The target was a DUF2922 domain-containing protein from Anaerococcus.

Target sequence: MNTKILKLSFKDSKGKGKMVSINHPKADLNDQIVKSQMQAMVDSKVLQTKDEKVTGLNKAYMENISRDDFNLG

Starting nanobody sequence: QVQLQESGGGLVQPGGSLRLSCAASGFTSGGPFMSWVRQAPGEGREWVSSINVILGAEFYAKSVKGRFTIARDNVKNTLYLLMDSLKSDDTAVYYCAKGYGMELPDFDSWGQGTQVTVSS

Folding the sequences together gives this model.
Amino acid sequence: MNTKILKLSFKDSKGKGKMVSINHPKADLNDQIVKSQMQAMVDSKVLQTKDEKVTGLNKAYMENISRDDFNLG
Amino acid sequence: QVQLQESGGGLVQPGGSLRLSCAASGFTSGGPFMSWVRQAPGEGREWVSSINVILGAEFYAKSVKGRFTIARDNVKNTLYLLMDSLKSDDTAVYYCAKGYGMELPDFDSWGQGTQVTVSS
């Protein structure tokens, strides 16, 4: 069983990070789509760290988690 | 053109729950944020929650975080707001909106609104 989690990392003006995790991401994402939507989130000004609103993008990646279960009967 | 229609409002006791729905129909090429915005009597409009429908990221106003949940059914093109632990301060007309951002000026499509009343 494979689980995909999209991780979006942003930064504030002091270099502190903010992570947004998305369960069940769409299958057909690409670099341009992810970058443009991350920028839209920054421009909306709703994301903030403890101290500051986010101002820029840091990184984005897909985590793929696979699980192989043992059969215990 | 996109058309938005809210439903599910009503009268509920404090501590109760409601689920609002927003059906979207028509051409859907507008901005990627679908949002709930509310307006209490005599007040301005207040952003409540948004979802980025491209990536699935969810955003909540501080006043509703932990009590409200936004969700979208991509197949039915329907936006939901699940409201739990309702308070009298949640009484408002709730609007569904769509736009390129999550601030009030960014919304280019609005529904007609559904009344939520929380009173004992």

All the structures and binding effects described here were predicted by computer, and none was measured in a laboratory.

The first candidate carried L55->P in the binder's CDR2 (numbering is sequential along each chain), and it was predicted to be a far worse binder. The leucine had rested against the target's L29, V34, Q37 and M41. With proline, no reliable binding arrangement emerged. Proline has less reach and constrains the backbone, and either could have mattered. The starting design remained the parent sequence.

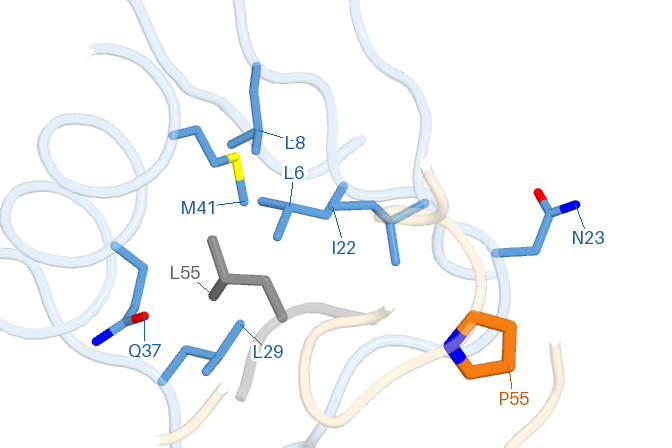
L55->P laid onto the parent's pose near target L29, Q37 and M41, with the old side chain in gray, the new one in orange and target residues in blue. The close-ups each come from a single predicted structure, whose polar contacts are dashed; a bond that most other predictions lack is treated as absent in the text.

The variant with L55->N and Y100->F was predicted to bind the target far worse and was dropped. It could not be placed on the target with confidence. Binder Y100, in CDR3, had made no steady contact, so the likelier culprit was the polar asparagine facing a largely hydrophobic patch, although the edits were not separated.

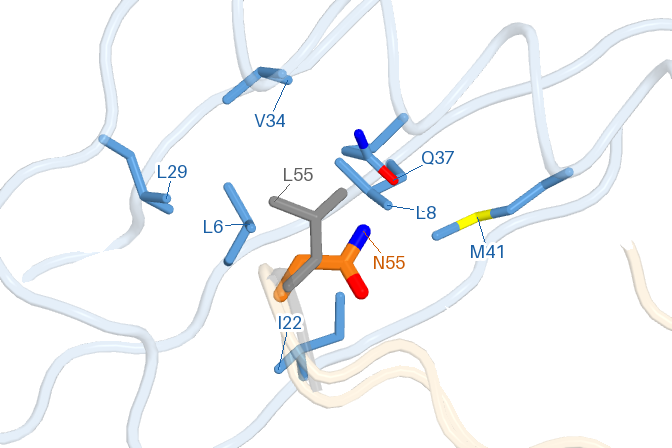
L55->N laid onto the parent's pose, beside target L29, V34, Q37 and M41.

With Y100->P, predicted binding improved relative to the parent sequence. The proline only grazed target A40, but farther along CDR3, binder E103 settled against target S44. This suggested that proline helped by shaping the loop more than by supplying a contact surface. The edit was carried forward.

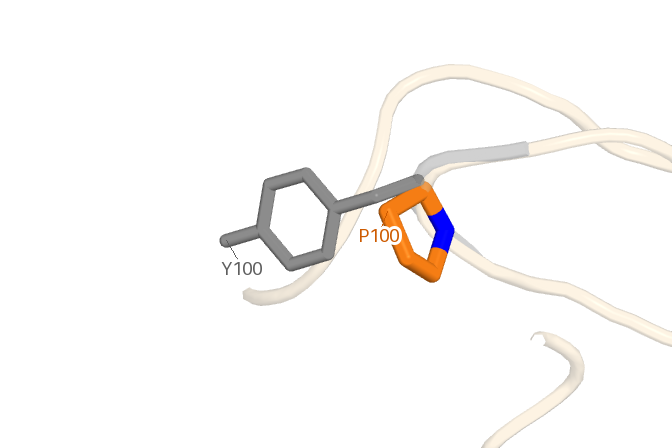
Y100->P, with no target residue near enough to be drawn.

Had the binder taken on L55->Y and F59->D, the expected result would have been a large loss of binding. Binder L55 had covered the patch around target L29 and V34, while F59, also in CDR2, had lain against target M41 and L47. The candidate had no dependable pose. Extra bulk at 55, a charge against nonpolar residues at 59, or both could have been responsible.

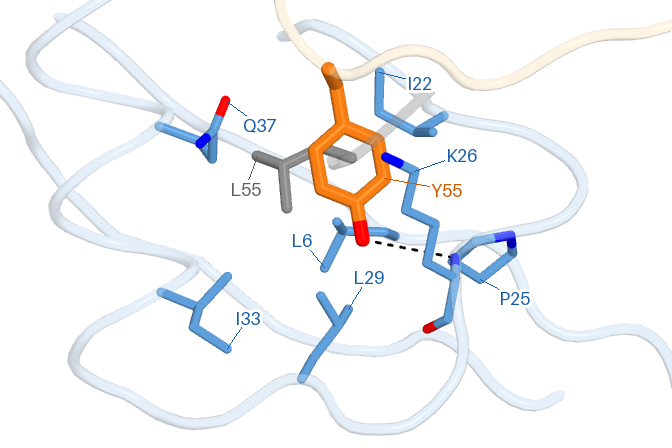
L55->Y near target I22, K26, L29, I33 and Q37.

The CDR3 edit E103->Y was computed to be roughly neutral and was not kept. Glutamate had leaned on target S44, which tyrosine only brushed. Elsewhere, binder L55 lost touch with target V34 and M41, and binder A57 with M41. These losses did not explain why the outcome held steady.

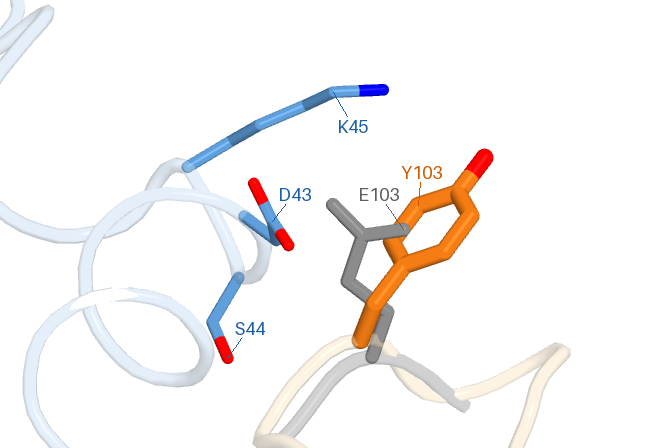
E103->Y beside target D43, S44 and K45.

The I54->F variant bound the target worse in the model, leaving the parent sequence unchanged. Either side chain at this CDR2 position lay against target Q37. With phenylalanine, however, binder N52 and L55 came away from target M41, and binder E103 from target S44. The larger ring may have nudged its neighbours out of place.

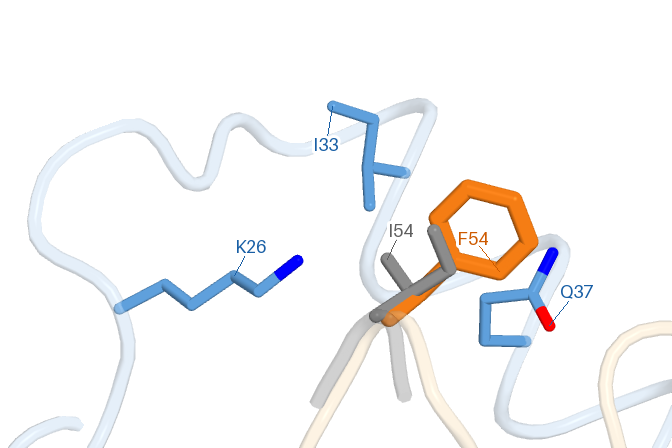
I54->F with target K26, I33 and Q37.

For L55->Q, predicted binding deteriorated sharply against the parent sequence, which stayed in place. Leucine's fit against target L29, V34, Q37 and M41 gave way to no trustworthy arrangement at all. Glutamine is close to leucine in size, so its polar amide was probably what suited this surface poorly.

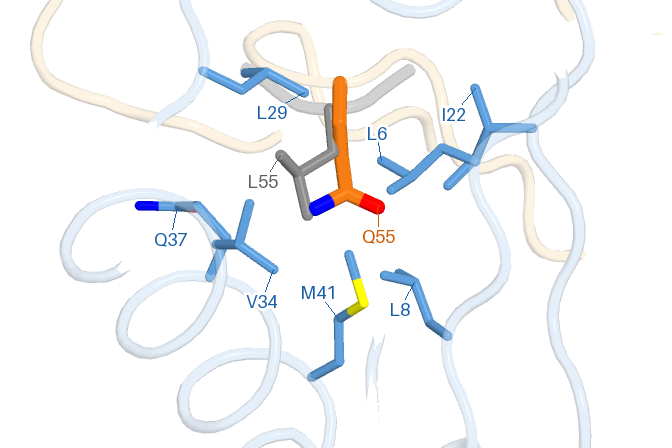
L55->Q laid onto the parent's pose, among target L29, V34, Q37 and M41.

Adopting N52->Q and V53->E together in CDR2 would have brought a severe loss of predicted binding. Binder N52 had hydrogen-bonded to target Q37 and touched M41, and binder V53 had a backbone hydrogen bond with target K26. Although a glutamate near that lysine might look attractive, the candidate found no convincing position. Neither edit could be blamed alone.

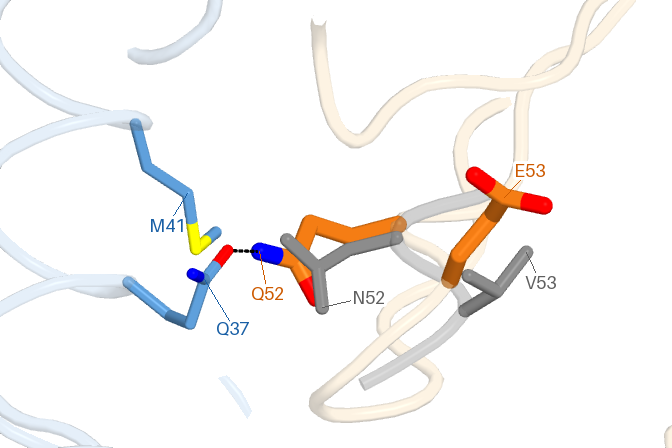
N52->Q and V53->E, shown with target Q37 and M41.

The candidate with N52->S was predicted to be a worse binder and was set aside. Serine lost the hydrogen bond to target Q37 and scarcely reached M41. Binder P32 also slipped off Q37, and binder L55 off target V34. Serine was probably too short to stand in for the asparagine amide.

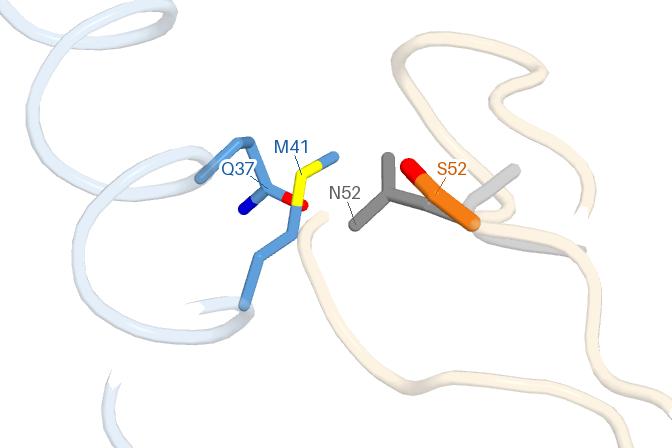
N52->S next to target Q37 and M41.

The M102->F variant was expected to bind the target worse and was not retained. In CDR3, methionine had spanned target S44 and V46. Phenylalanine kept only V46, and binder E103 lost its contact with S44 too. A rigid ring may have followed this surface less well than a flexible chain.

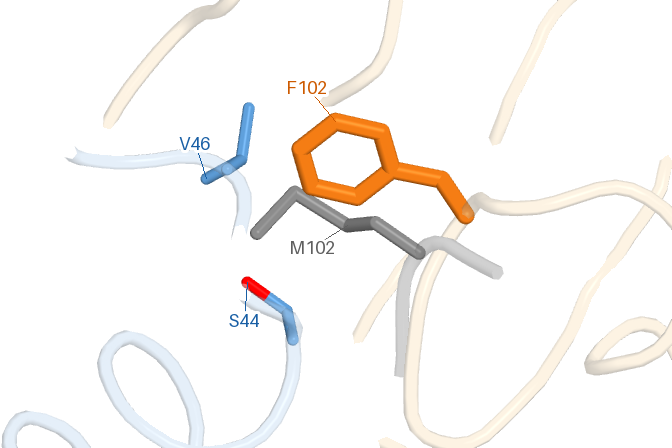
M102->F beside target S44 and V46.

With F59->L and G101->T together, modelled binding improved over the parent sequence. Leucine kept the ring's contacts with target M41 and L47 and added V20. In CDR3, threonine met target S44, where glycine had made no steady contact. Binder M102 gained a backbone hydrogen bond to S44, binder E103 formed a salt bridge with target K45, and framework W47 met target V46. In exchange, binder P32 eased off target Q37, and binder N52 and L55 off target M41. Both edits were carried forward, and the credit could not be divided.

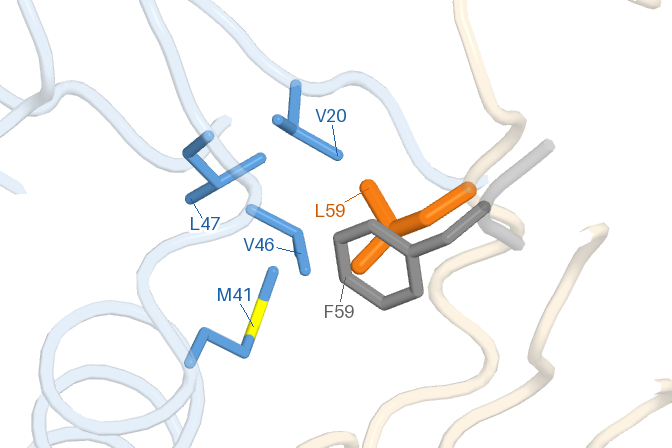
F59->L among target V20, M41, V46 and L47.

Giving the binder E103->D resulted in an improvement in predicted binding. Aspartate kept the contact with target S44 and the salt bridge with K45, though it no longer lay against that lysine. The contacts alone did not explain the gain, but a shorter side chain may have given up less freedom in forming the same charge pair. This candidate became the parent sequence.

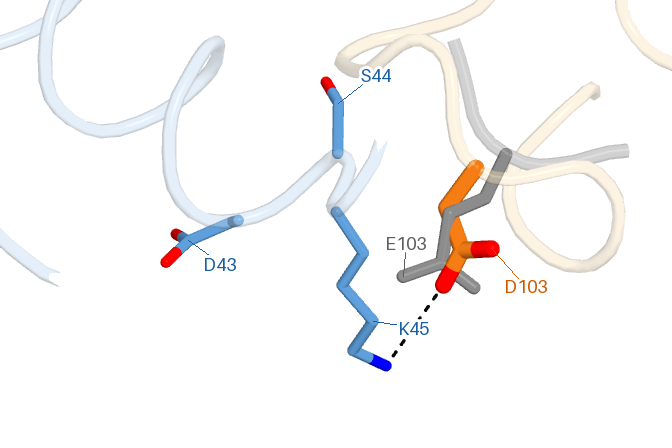
E103->D beside target D43, S44 and K45.

Tried on this new parent sequence, M102->F was computed to give a worse binder and was again left out. This time phenylalanine preserved methionine's contacts with target M41, S44 and V46, including the backbone hydrogen bond to S44. The contacts thus offered no explanation, but the preference for methionine had held in both backgrounds.

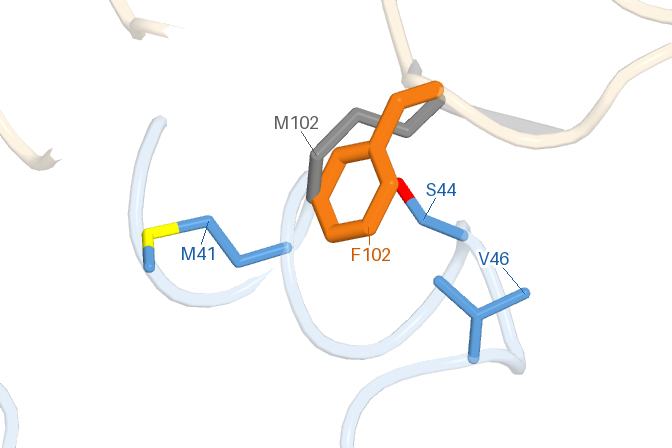
M102->F with target M41, S44 and V46.

The G56->A variant was predicted to bind the target about as well as the parent sequence. This CDR2 glycine had only skimmed target I22. Alanine skimmed I22 and H24, while binder N52 regained target M41. There seemed to be room for a methyl group but little for it to do, and glycine stayed.

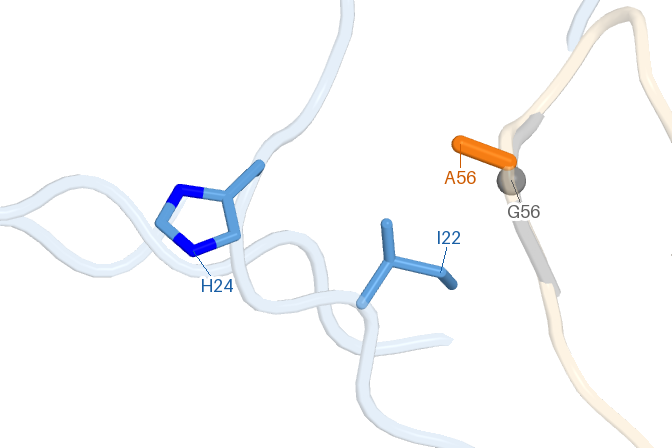
G56->A near target I22 and H24.

With F33->P and L59->G, computed binding fell far below that of the parent sequence, and the pair was discarded. Binder F33, in CDR1, had covered target A40 and M41, and binder L59 had covered target V20, M41 and L47. No reliable pose remained. Both edits removed hydrophobic surface around M41, and either could also have disturbed the backbone.

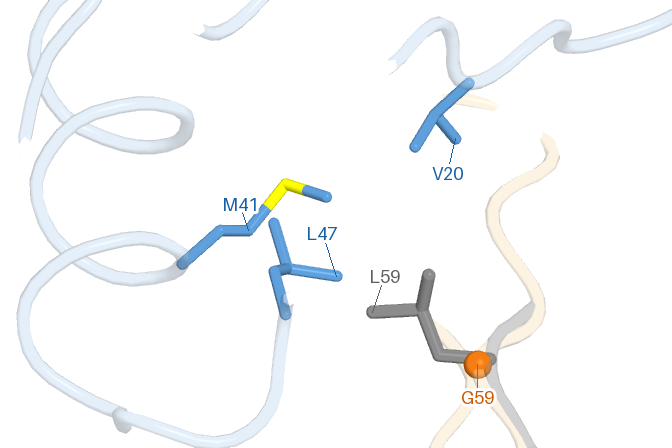
L59->G laid onto the parent's pose, near target V20, M41 and L47.

Had the binder acquired L59->F and P100->G, the predicted result would have been a heavy loss of binding. Phenylalanine traded target V20 for V46, and glycine gave up proline's light touch on target A40. Binder W47 left V46, and binder M102 left target M41. Other shifts looked helpful: binder F33 reached target S44, binder N52 and L55 reached M41, and binder K65 moved away from the like charge of target K18. Glycine may have loosened CDR3, but its effect was not isolated.

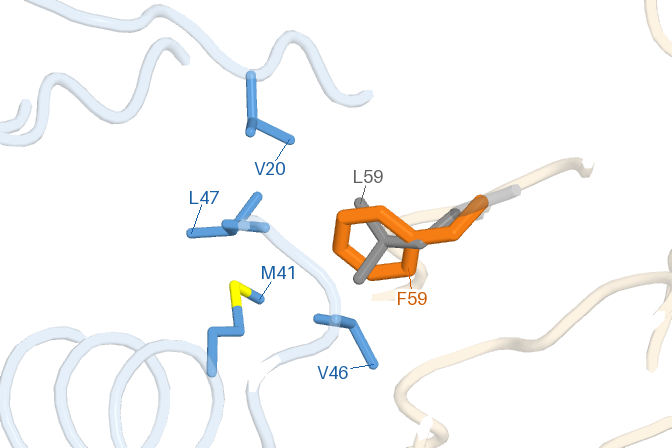
L59->F among target V20, M41, V46 and L47.

The candidate combining L55->F and D103->Y was modelled as a far worse binder and went no further. Phenylalanine kept leucine's contacts with target L29, V34 and Q37 and added L6, L8, I22, M38 and M41. Tyrosine lay against target S44 and K45 but could not form the salt bridge. Crowding at 55 or the missing charge at 103 might have outweighed the broader contact.

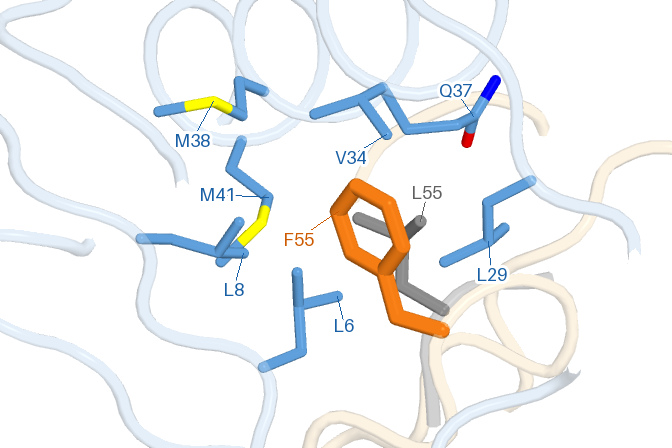
L55->F among target L6, L8, L29, V34, Q37, M38 and M41.

The P32->N variant bound the target about as well as the parent sequence in the prediction, and it was not adopted. In CDR1, proline had hardly reached target Q37, whereas asparagine rested on it and made a hydrogen bond. That bond may only have repaid the cost of shedding water and losing proline's rigidity.

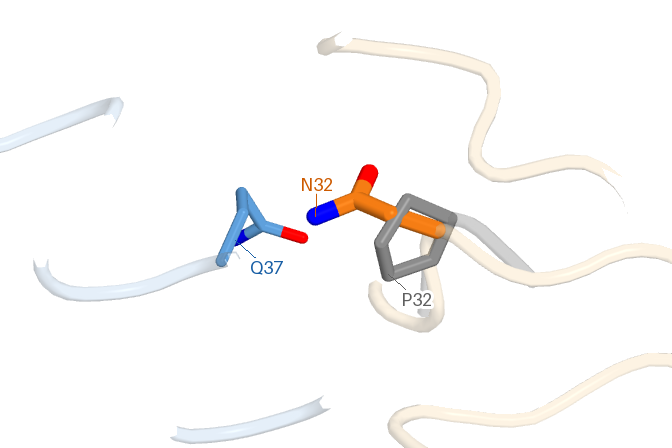
P32->N beside target Q37.

For F33->Y, expected binding deteriorated greatly relative to the parent sequence. Phenylalanine had sat against target A40 and M41, but tyrosine made only glancing contact with them and with Q37. Binder L55 also shifted from target V34 to I22. The added hydroxyl probably fitted poorly against this nonpolar part of the helix, and phenylalanine was retained.

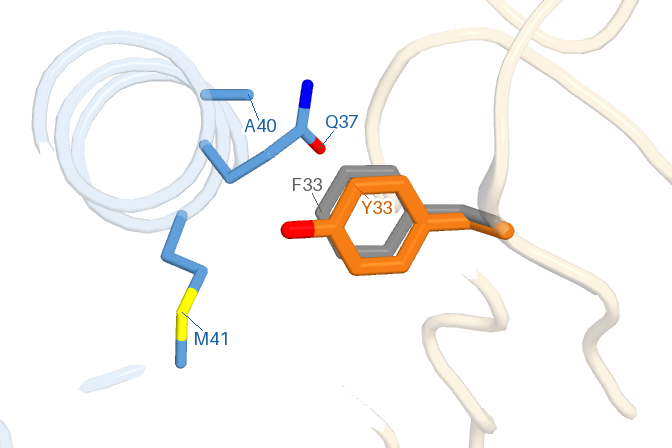
F33->Y with target Q37, A40 and M41.

The best design overall carried F59->L, Y100->P, G101->T and E103->D. It was predicted to bind far better than the starting nanobody, with moderate confidence in the modelled interface.

Final sequence: QVQLQESGGGLVQPGGSLRLSCAASGFTSGGPFMSWVRQAPGEGREWVSSINVILGAELYAKSVKGRFTIARDNVKNTLYLLMDSLKSDDTAVYYCAKGPTMDLPDFDSWGQGTQVTVSS

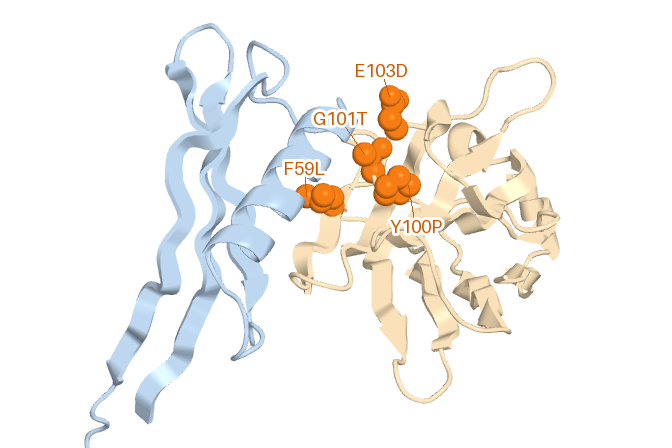
The whole final complex, with the target in pale blue, the binder in pale orange and the side chains that differ from the start as orange spheres.

Taken together, the predictions favored closely fitted hydrophobic side chains around the target helix bearing Q37 and M41. On the binder, that meant phenylalanine at 33 against target A40 and M41, leucine at 55 against target L29, V34 and Q37, and leucine at 59 against target V20, M41 and L47. Target Q37 was also served by isoleucine at binder position 54 and a hydrogen-bonding asparagine at 52.

In CDR3, they favored proline at 100, flexible methionine at 102 across target M41, S44 and V46, and a short acidic side chain at 103 facing target K45. Threonine at 101, against target S44, was supported only in combination with leucine at 59.

The predictions argued against proline or polar residues at binder position 55, a hydroxyl on the ring at 33, serine at 52, and phenylalanine at 54 or 102. Aromatic rings at 55, and aspartate or glycine at 59, also fared badly, though only paired edits tested them. Added contacts alone were no guarantee of better predicted binding.